The target is the archaeal DNA-directed RNA polymerase subunit Rpo11.

Target sequence: MEVSLIERDEKGVTIKVKGEDISVLNILQHEIAKYESVDIVGVAQRHYLIPEYEFRVSMKHEGDDPFKIVEEAVGNVLKVVRSMKEEVSSIVSSSSNNNNSNSSSRGNGNGSK

Starting minibinder: PSIKEKILIKLFKLLDILRMNLEQYLKIKKMKDSGLLKMYKKIFDQLADEFEEEFEEIVEESKKNN

Backbone model:
Amino acid sequence: MEVSLIERDEKGVTIKVKGEDISVLNILQHEIAKYESVDIVGVAQRHYLIPEYEFRVSMKHEGDDPFKIVEEAVGNVLKVVRSMKEEVSSIVSSSSNNNNSNSSSRGNGNGSK
Amino acid sequence: PSIKEKILIKLFKLLDILRMNLEQYLKIKKMKDSGLLKMYKKIFDQLADEFEEEFEEIVEESKKNN
Repeated sequence: MEVSLIERDEKGVTIKVKGEDISVLNILQHEIAKYESVDIVGVAQRHYLIPEYEFRVSMKHEGDDPFKIVEEAVGNVLKVVRSMKEEVSSIVSSSSNNNNSNSSSRGNGNGSK
Repeated sequence: PSIKEKILIKLFKLLDILRMNLEQYLKIKKMKDSGLLKMYKKIFDQLADEFEEEFEEIVEESKKNN
């Protein structure tokens, strides 16, 4: 994936992204759209056969920093990754704890021989 | 490239790796294979720690150039 800044103006930035996997742009757009300070966030492909995309973030107010919004949005995705780390640990711990005695109601003698 | 542009490039690259890990996790979780999850946990814990360190470095760089 290649990323470059195409345009920077008083309200926002436009970023060119070259690559086959645009799902990262959809994730970022979704996260950025949650911010009240964001006016417009969008992804556009100029030509369907060319894997080049333009990603635009513009702020409602000139003093707001679109680069900080992108930074914060990436941080939010990282928080999701951290919650997955915790979920995996919980699943692994549950498997280990279930290795010993079964409840007498199941008995393991359910006839699966 | 400007410092802000360099920071933006780093954030996009990190986000792409995070996306790949989210997709891999969801695939393994759907398989409901606790053996695969145990193996993936070791790798994933290591990667998550590295991602946090990389993100913190990017944020620190951004603050210095603000």

All structures and outcomes here are computed rather than measured, with each effect judged by comparing predicted interfaces.

Would you call p.Arg19Leu + p.Phe44Ile better, worse or a tie against the starting binder, our template? In its first helix, Arg19 forms a salt bridge with target Asp21, hydrogen-bonds to Ser23 and touches Val24 and Ile27. In its second, Phe44 rests on target Val81, Met84 and Lys85. The prediction is far worse, with no reliable binding arrangement. Losing either the polar links or the aromatic ring could be responsible.

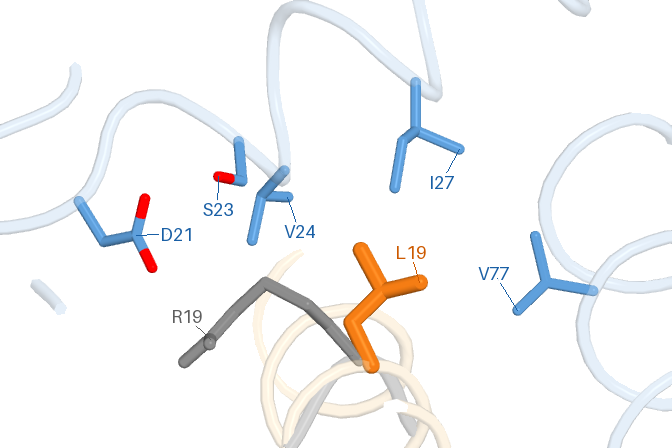
Here is p.Arg19Leu beside target Asp21, Ser23, Val24 and Ile27, with the old side chain gray, the new one orange and target residues blue. Throughout, dashed lines are the polar contacts of just the one model drawn; the text follows the consensus of the predictions, so the two can differ.

Could p.Phe12Gln weaken the interaction? Binder Phe12, in the first helix, nestles among target Val3, Ile15, Val17, Leu25 and Leu28. Yes, it is predicted to weaken it greatly, leaving the binder's placement uncertain. A polar amide is probably a poor substitute for a broad ring in such an oily pocket.

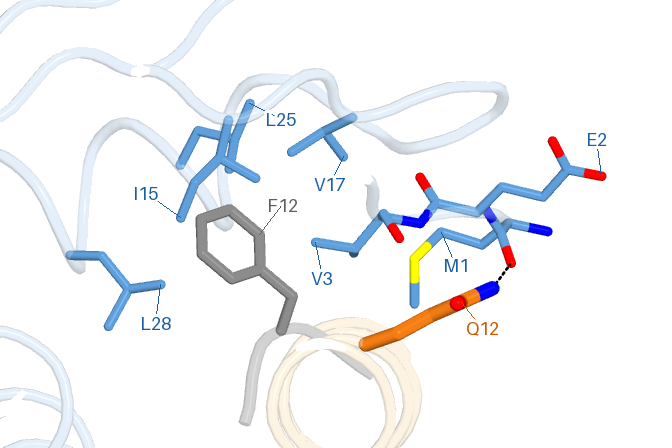
The p.Phe12Gln site is shown among target Val3, Ile15, Val17, Leu25 and Leu28.

How about p.Glu5Ile + p.Lys29Arg + p.Glu52Asp: good idea or bad? Binder Glu5 hydrogen-bonds to the backbone of target Leu5, Lys29 pairs with target Glu87, and Glu52 pairs with target Arg82 while touching Leu78. A bad idea: predicted binding drops steeply, and no dependable complex emerges. Two mutations preserve charge, so reach and shape may matter, though losing the Glu5 hydrogen bond is also a candidate.

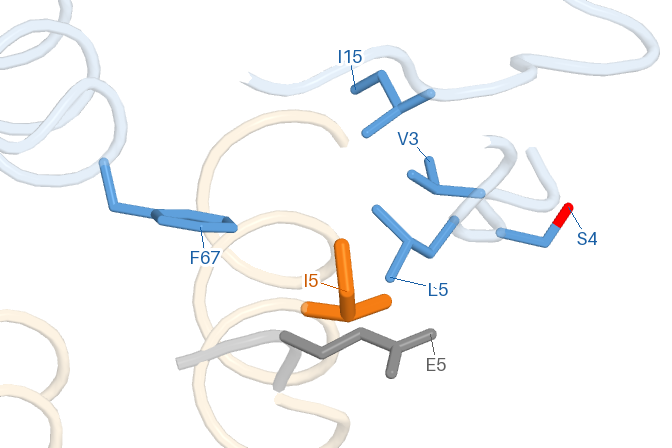
This view places p.Glu5Ile near target Val3, Ser4 and Leu5.

What should we expect of p.Asp45Tyr + p.Phe55Asn relative to the template? On the binder's second helix, Asp45 touches target Lys85, and Phe55 covers target Glu71, Val74, Gly75 and Leu78. Binding is expected to be severely impaired, and the contacts cannot be trusted. Glycine leaves a hollow on a helix that a ring can fill, so I suspect position 55, though this pair cannot isolate it.

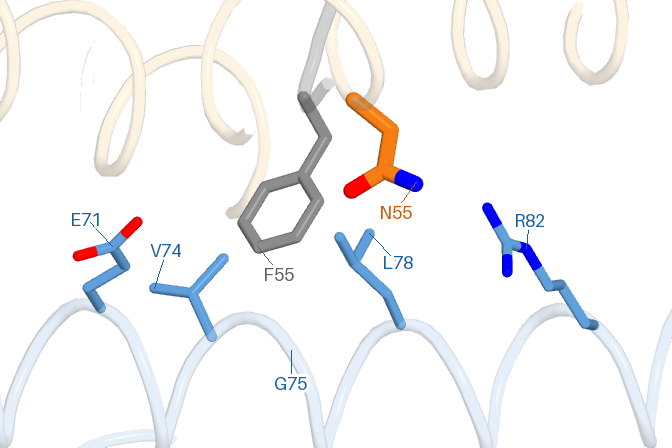
The mutation p.Phe55Asn appears with target Glu71, Val74, Gly75 and Leu78.

Is p.Leu11Arg + p.Asp45Asn better, worse or a tie? Binder Leu11, in the first helix, lies against target Val70, Glu71 and Val74, while Asp45 meets target Lys85. It is computed to be much worse, without a settled position on the target. A long, charged arginine may fit badly beside two valines, but either mutation could contribute.

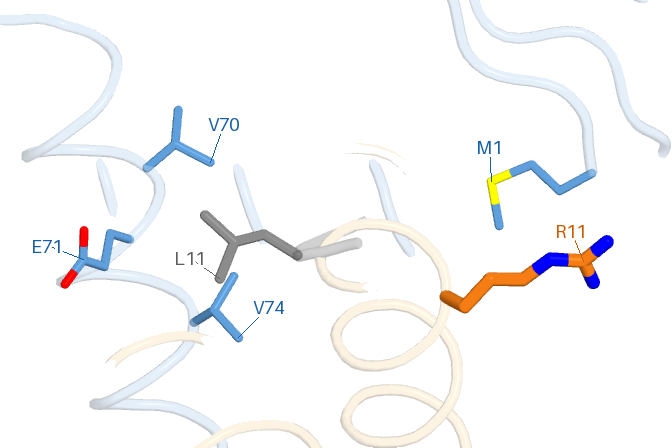
Laid onto the template's pose, p.Leu11Arg is shown with target Val70, Glu71 and Val74.

Might p.Asp16Tyr + p.Glu52Tyr + p.Phe55Asn loosen the complex? Binder Asp16 touches target Met1, Glu52 reaches target Leu78 and Arg82, and Phe55 sits over target Gly75. Yes, the modelled interaction is far weaker, and its geometry is unclear. The mutant gives up a salt-bridging acid and the ring at 55, and either loss could hurt, as could the added tyrosines.

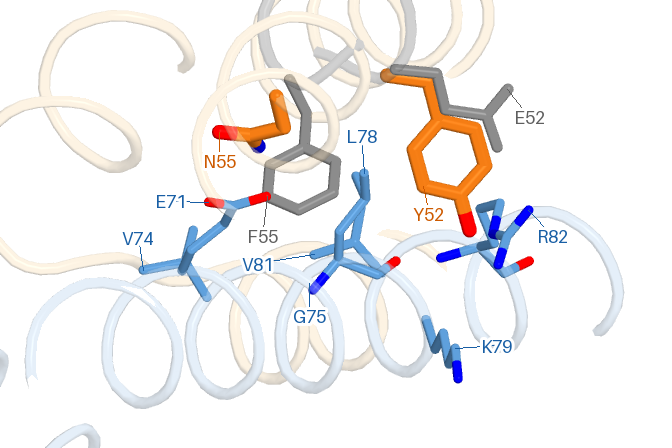
Overlaid on the template's pose are p.Phe55Asn + p.Glu52Tyr, with target Glu71, Gly75, Leu78 and Arg82.

Is p.Glu5Gln + p.Phe55Ser a good move? Binder Glu5 bonds to the backbone of target Leu5, and Phe55 spans the target helix from Glu71 to Leu78. No, predicted binding falls sharply, with no convincing fit. Glutamine can still hydrogen-bond, whereas serine cannot cover what a ring covers, making it the likelier culprit.

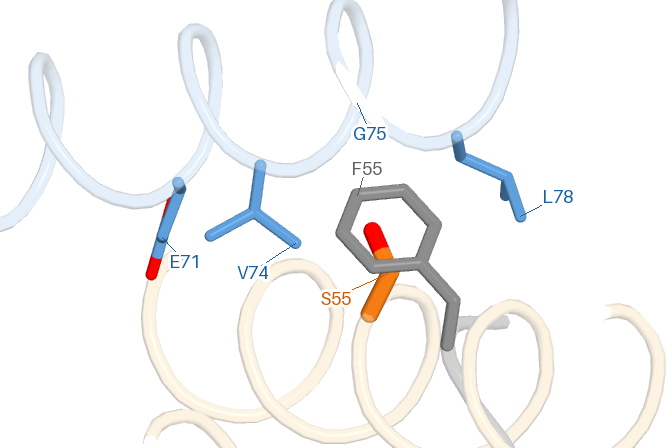
Target Glu71, Val74, Gly75 and Leu78 frame p.Phe55Ser.

How should p.Phe55Ile fare alone, offering another hydrophobic side chain to the target patch around Val74, Gly75 and Leu78? Expected binding is heavily impaired, and the binder cannot be placed reliably. Here the position is isolated, and greasiness is apparently insufficient: a branched isoleucine probably lacks the ring's reach and flat face.

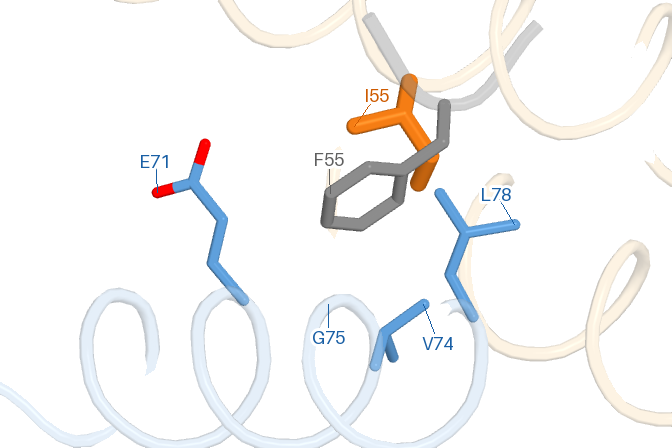
This close-up shows p.Phe55Ile with target Glu71, Val74, Gly75 and Leu78.

Better, worse or a tie for p.Leu11Arg by itself? The binder's leucine, remember, contacts target Val70, Glu71 and Val74. Far worse, says the prediction, again without a trustworthy complex. Arginine needs no help from p.Asp45Asn to do the damage, plausibly because its length and charge are hard to accommodate here.

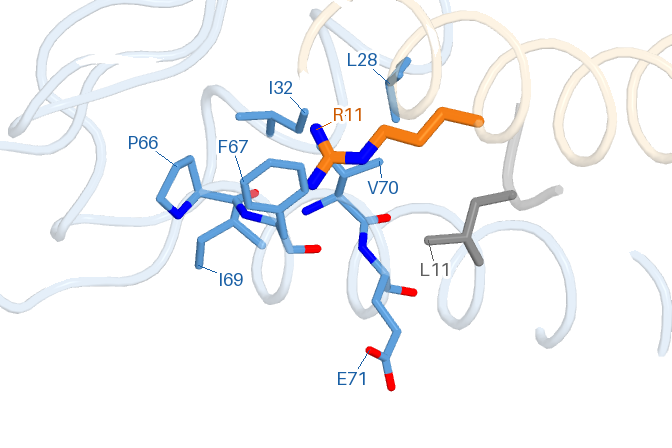
On the template's pose, p.Leu11Arg is drawn near target Phe67, Val70 and Glu71.

Could just one added hydroxyl-bearing ring, in p.Leu8Tyr, weaken binding? Binder Leu8 points from the first helix toward target Ile15, Phe67 and Val70. Yes, a large loss is predicted, and no clear arrangement survives. Tyrosine may be too bulky for this recess, or may bury its hydroxyl without a partner.

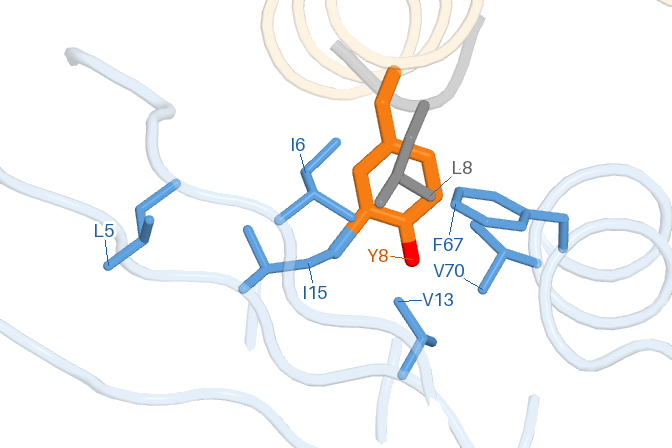
Target Ile15, Phe67 and Val70 are drawn around p.Leu8Tyr.

And p.Ala48Val, good idea or bad? Binder Ala48, in the second helix, only grazes target Val81 and Lys85. Bad: modelled binding drops, though less drastically than in the earlier mutants. Valine still hardly reaches those residues, while binder Leu18 loses target Val77, Glu52 loses target Leu78, and Tyr25 loses its hydrogen bond to target Glu87. The extra bulk may shift how the helices sit.

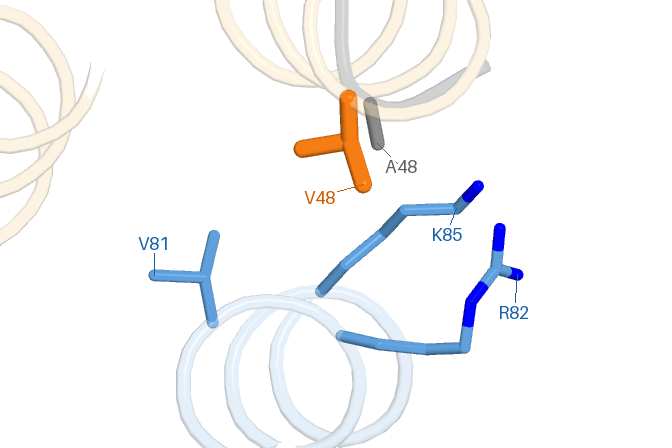
The mutation p.Ala48Val is shown opposite target Val81, Arg82 and Lys85.

What do you expect from p.Lys41Gly + p.Asp45Gly? In the binder's second helix, Lys41 lies along target Val88, Ser89 and Val92, and Asp45 touches target Lys85. Binding is predicted to improve, and this mutant becomes the template. Gly41 merely brushes target Val88, Gly45 scarcely meets target Lys85, and binder Phe44 loses target Val81 and Lys85. These contacts do not explain the gain, especially since glycine usually destabilizes helices.

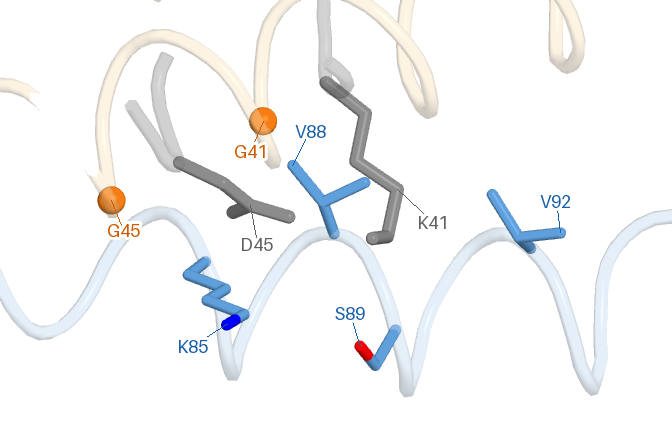
Both sites of p.Lys41Gly + p.Asp45Gly appear with target Lys85, Val88, Ser89 and Val92.

Where would you put p.Leu11Asn + p.Ser34Lys + p.Phe55Tyr: better, worse or tied? In the template, Leu11 touches target Glu71 and Val74, Ser34 has no consistent partner, and Phe55 covers the patch around target Gly75. Better, by prediction, so all three mutations carry forward. Tyr55 keeps the ring's contacts and adds a hydrogen bond to the backbone of target Glu71. Asn11 retains both neighbors, and Lys34 reaches target Ser95. Elsewhere, binder Phe12 gains target Val70 and Leu14 gains target Val74, while Glu5 leaves target Ser4. The tyrosine's bond is an attractive explanation, but the credit cannot be divided.

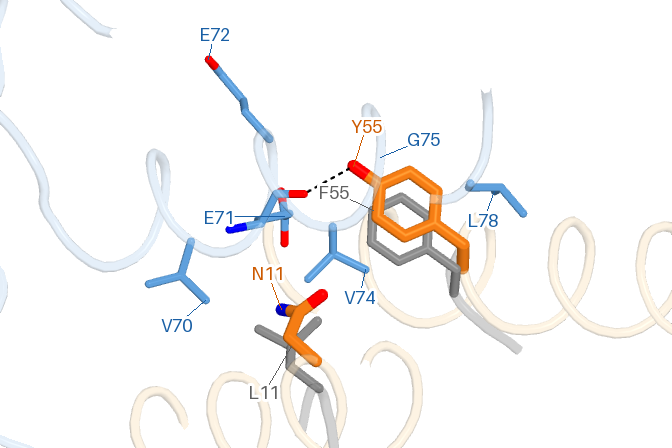
Here p.Phe55Tyr + p.Leu11Asn are seen with target Val70, Glu71, Val74, Gly75 and Leu78.

Could p.Gly45Trp weaken the interaction, given that the binder's glycine hardly reaches target Lys85? Yes, it is expected to weaken it severely, with no credible bound arrangement. Little contact need not mean spare room, and the large indole may crowd the target helix.

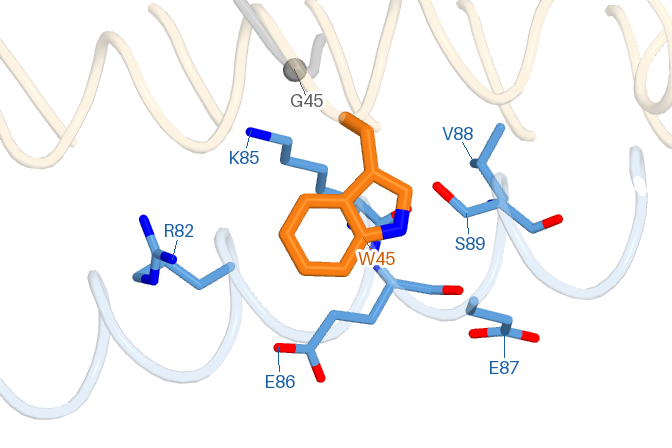
Superimposed on the template's pose, p.Gly45Trp appears beside target Arg82, Lys85 and Val88.

Would p.Arg19Glu + p.Val59Leu be a good idea? Binder Arg19 still pairs with target Asp21 and bonds to Ser23, while Val59, late in the second helix, touches target Glu71. It would not: computed binding plunges, and the contacts become uncertain. Placing an acid near target Glu20 and Asp21 probably turns attraction into repulsion, although the larger leucine may also matter.

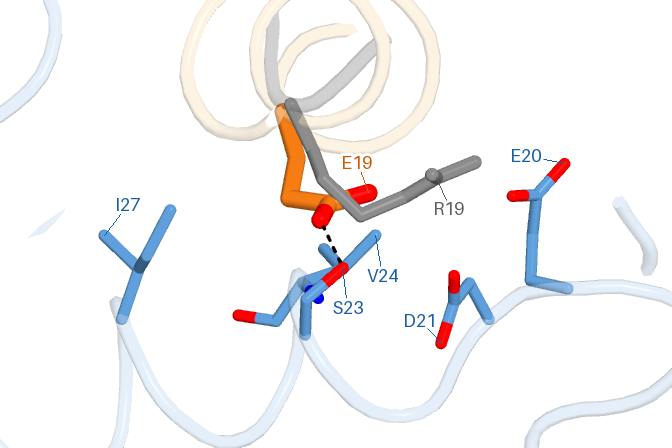
The p.Arg19Glu site is drawn with target Glu20, Asp21 and Ser23.

How should p.Leu18His + p.Tyr25Met + p.Ile58Glu compare with the template? Binder Leu18 meets target Val77, Leu78 and Val81; Tyr25 rests on target Met84 and Val88 and hydrogen-bonds to Glu87; Ile58 just skims target Glu71. Predicted binding is greatly impaired, with no well-defined complex. Histidine brings polarity to a hydrophobic stripe, and methionine cannot replace the hydroxyl's bond, but neither explanation is tested separately.

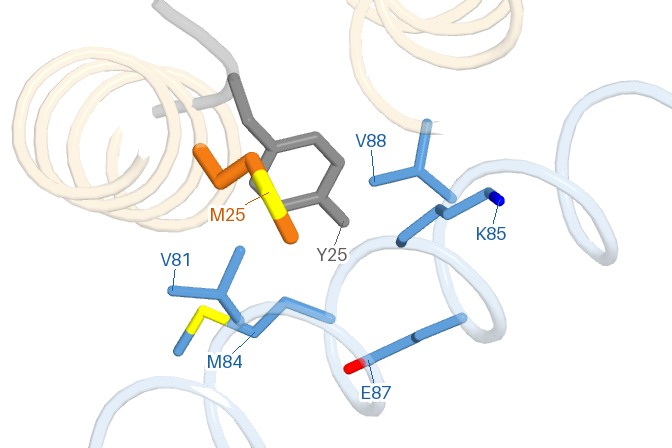
This view shows p.Tyr25Met near target Met84, Glu87 and Val88.

Does p.Leu37Lys come out better, worse or level? Binder Leu37, early in the second helix, contacts target Val88 and Ile91. It is predicted to be better, and becomes the template. Lysine keeps target Ile91 and hydrogen-bonds to Ser95, perhaps suiting a site with use for both a hydrocarbon stem and a polar tip. Meanwhile, binder Phe12 gains the target's own Phe55, and Leu18 gains target Val24 and Ile27. Binder Glu5 loses its backbone hydrogen bond, and Leu14 and Leu15 lose target Val74, so a wider resettling may contribute.

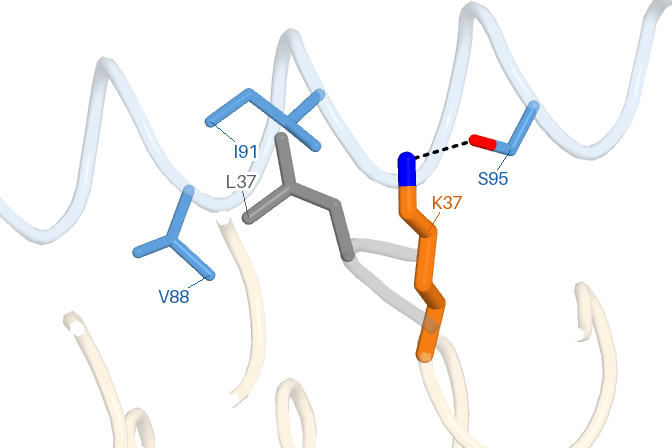
Target Val88, Ile91 and Ser95 accompany p.Leu37Lys.

Might p.Asp16Ser + p.Gly45Asn weaken binding? Binder Asp16 touches target Met1 and hydrogen-bonds to its backbone, while Gly45 makes only glancing contact with target Lys85. Unlikely: the pair is predicted to strengthen it, and both mutations are kept. Ser16 hydrogen-bonds to target Glu20, including through a backbone contact, and Asn45 settles against target Lys85. Removing a negative charge near Glu20 may help, though either mutation could supply the gain.

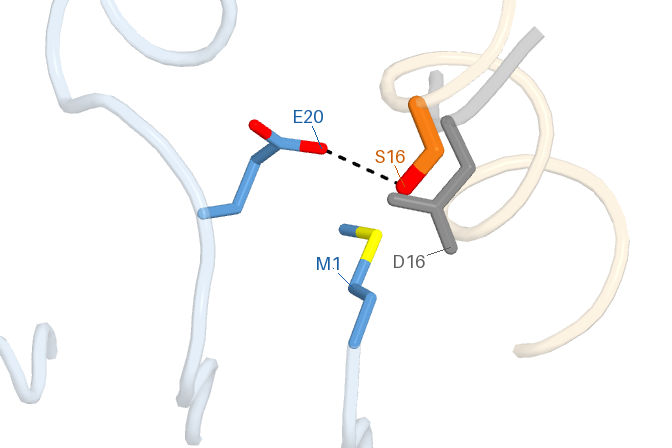
The mutation p.Asp16Ser is shown with target Met1 and Glu20.

That mutant is the best design overall, with a confidently modelled interface and predicted binding far better than at the start. It carries p.Leu11Asn + p.Asp16Ser + p.Ser34Lys + p.Leu37Lys + p.Lys41Gly + p.Asp45Asn + p.Phe55Tyr.

Final sequence: PSIKEKILIKNFKLLSILRMNLEQYLKIKKMKDKGLKKMYGKIFNQLADEFEEEYEEIVEESKKNN

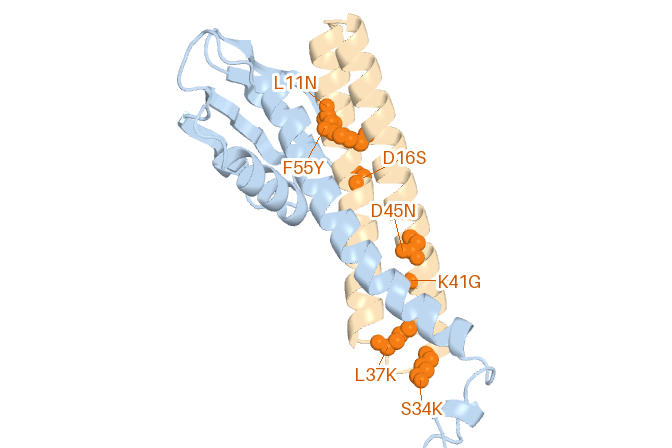
The whole final complex shows the target in pale blue and the binder in pale orange, with side chains that differ from the start as orange spheres.

So what does Rpo11 want from a binder? The predictions favor two helices presenting a closely fitted hydrophobic face. On the first, binder Leu8 and Phe12 fill the region around target Ile15 and Val70, with Leu15, Leu18, Leu22 and Tyr25 continuing the stripe. On the second, binder Phe44 and Phe51 lie along the target helix, and position 55 calls for an aromatic ring over target Gly75, where tyrosine also offers a hydrogen bond.

Around that core, the predictions favor polar partners. In the final model, binder Ser16 and Arg19 both engage target Glu20, the arginine having moved its salt bridge from Asp21, while binder Asp49 and Glu52 pair with target Lys85 and Arg82. Lysine is favored at binder position 37, although its bond to target Ser95 does not persist in the final model. Asparagine at 11, glycine at 41 and glycine or asparagine at 45 are accommodated, but their support comes only from combined mutations.

The clearest things to avoid in the binder, each predicted to hurt alone, are tyrosine at 8, arginine at 11, glutamine at 12, tryptophan at 45, isoleucine at 55 and, less severely, valine at 48. Replacing Arg19 or Glu52 also looks risky, though neither is ever changed by itself.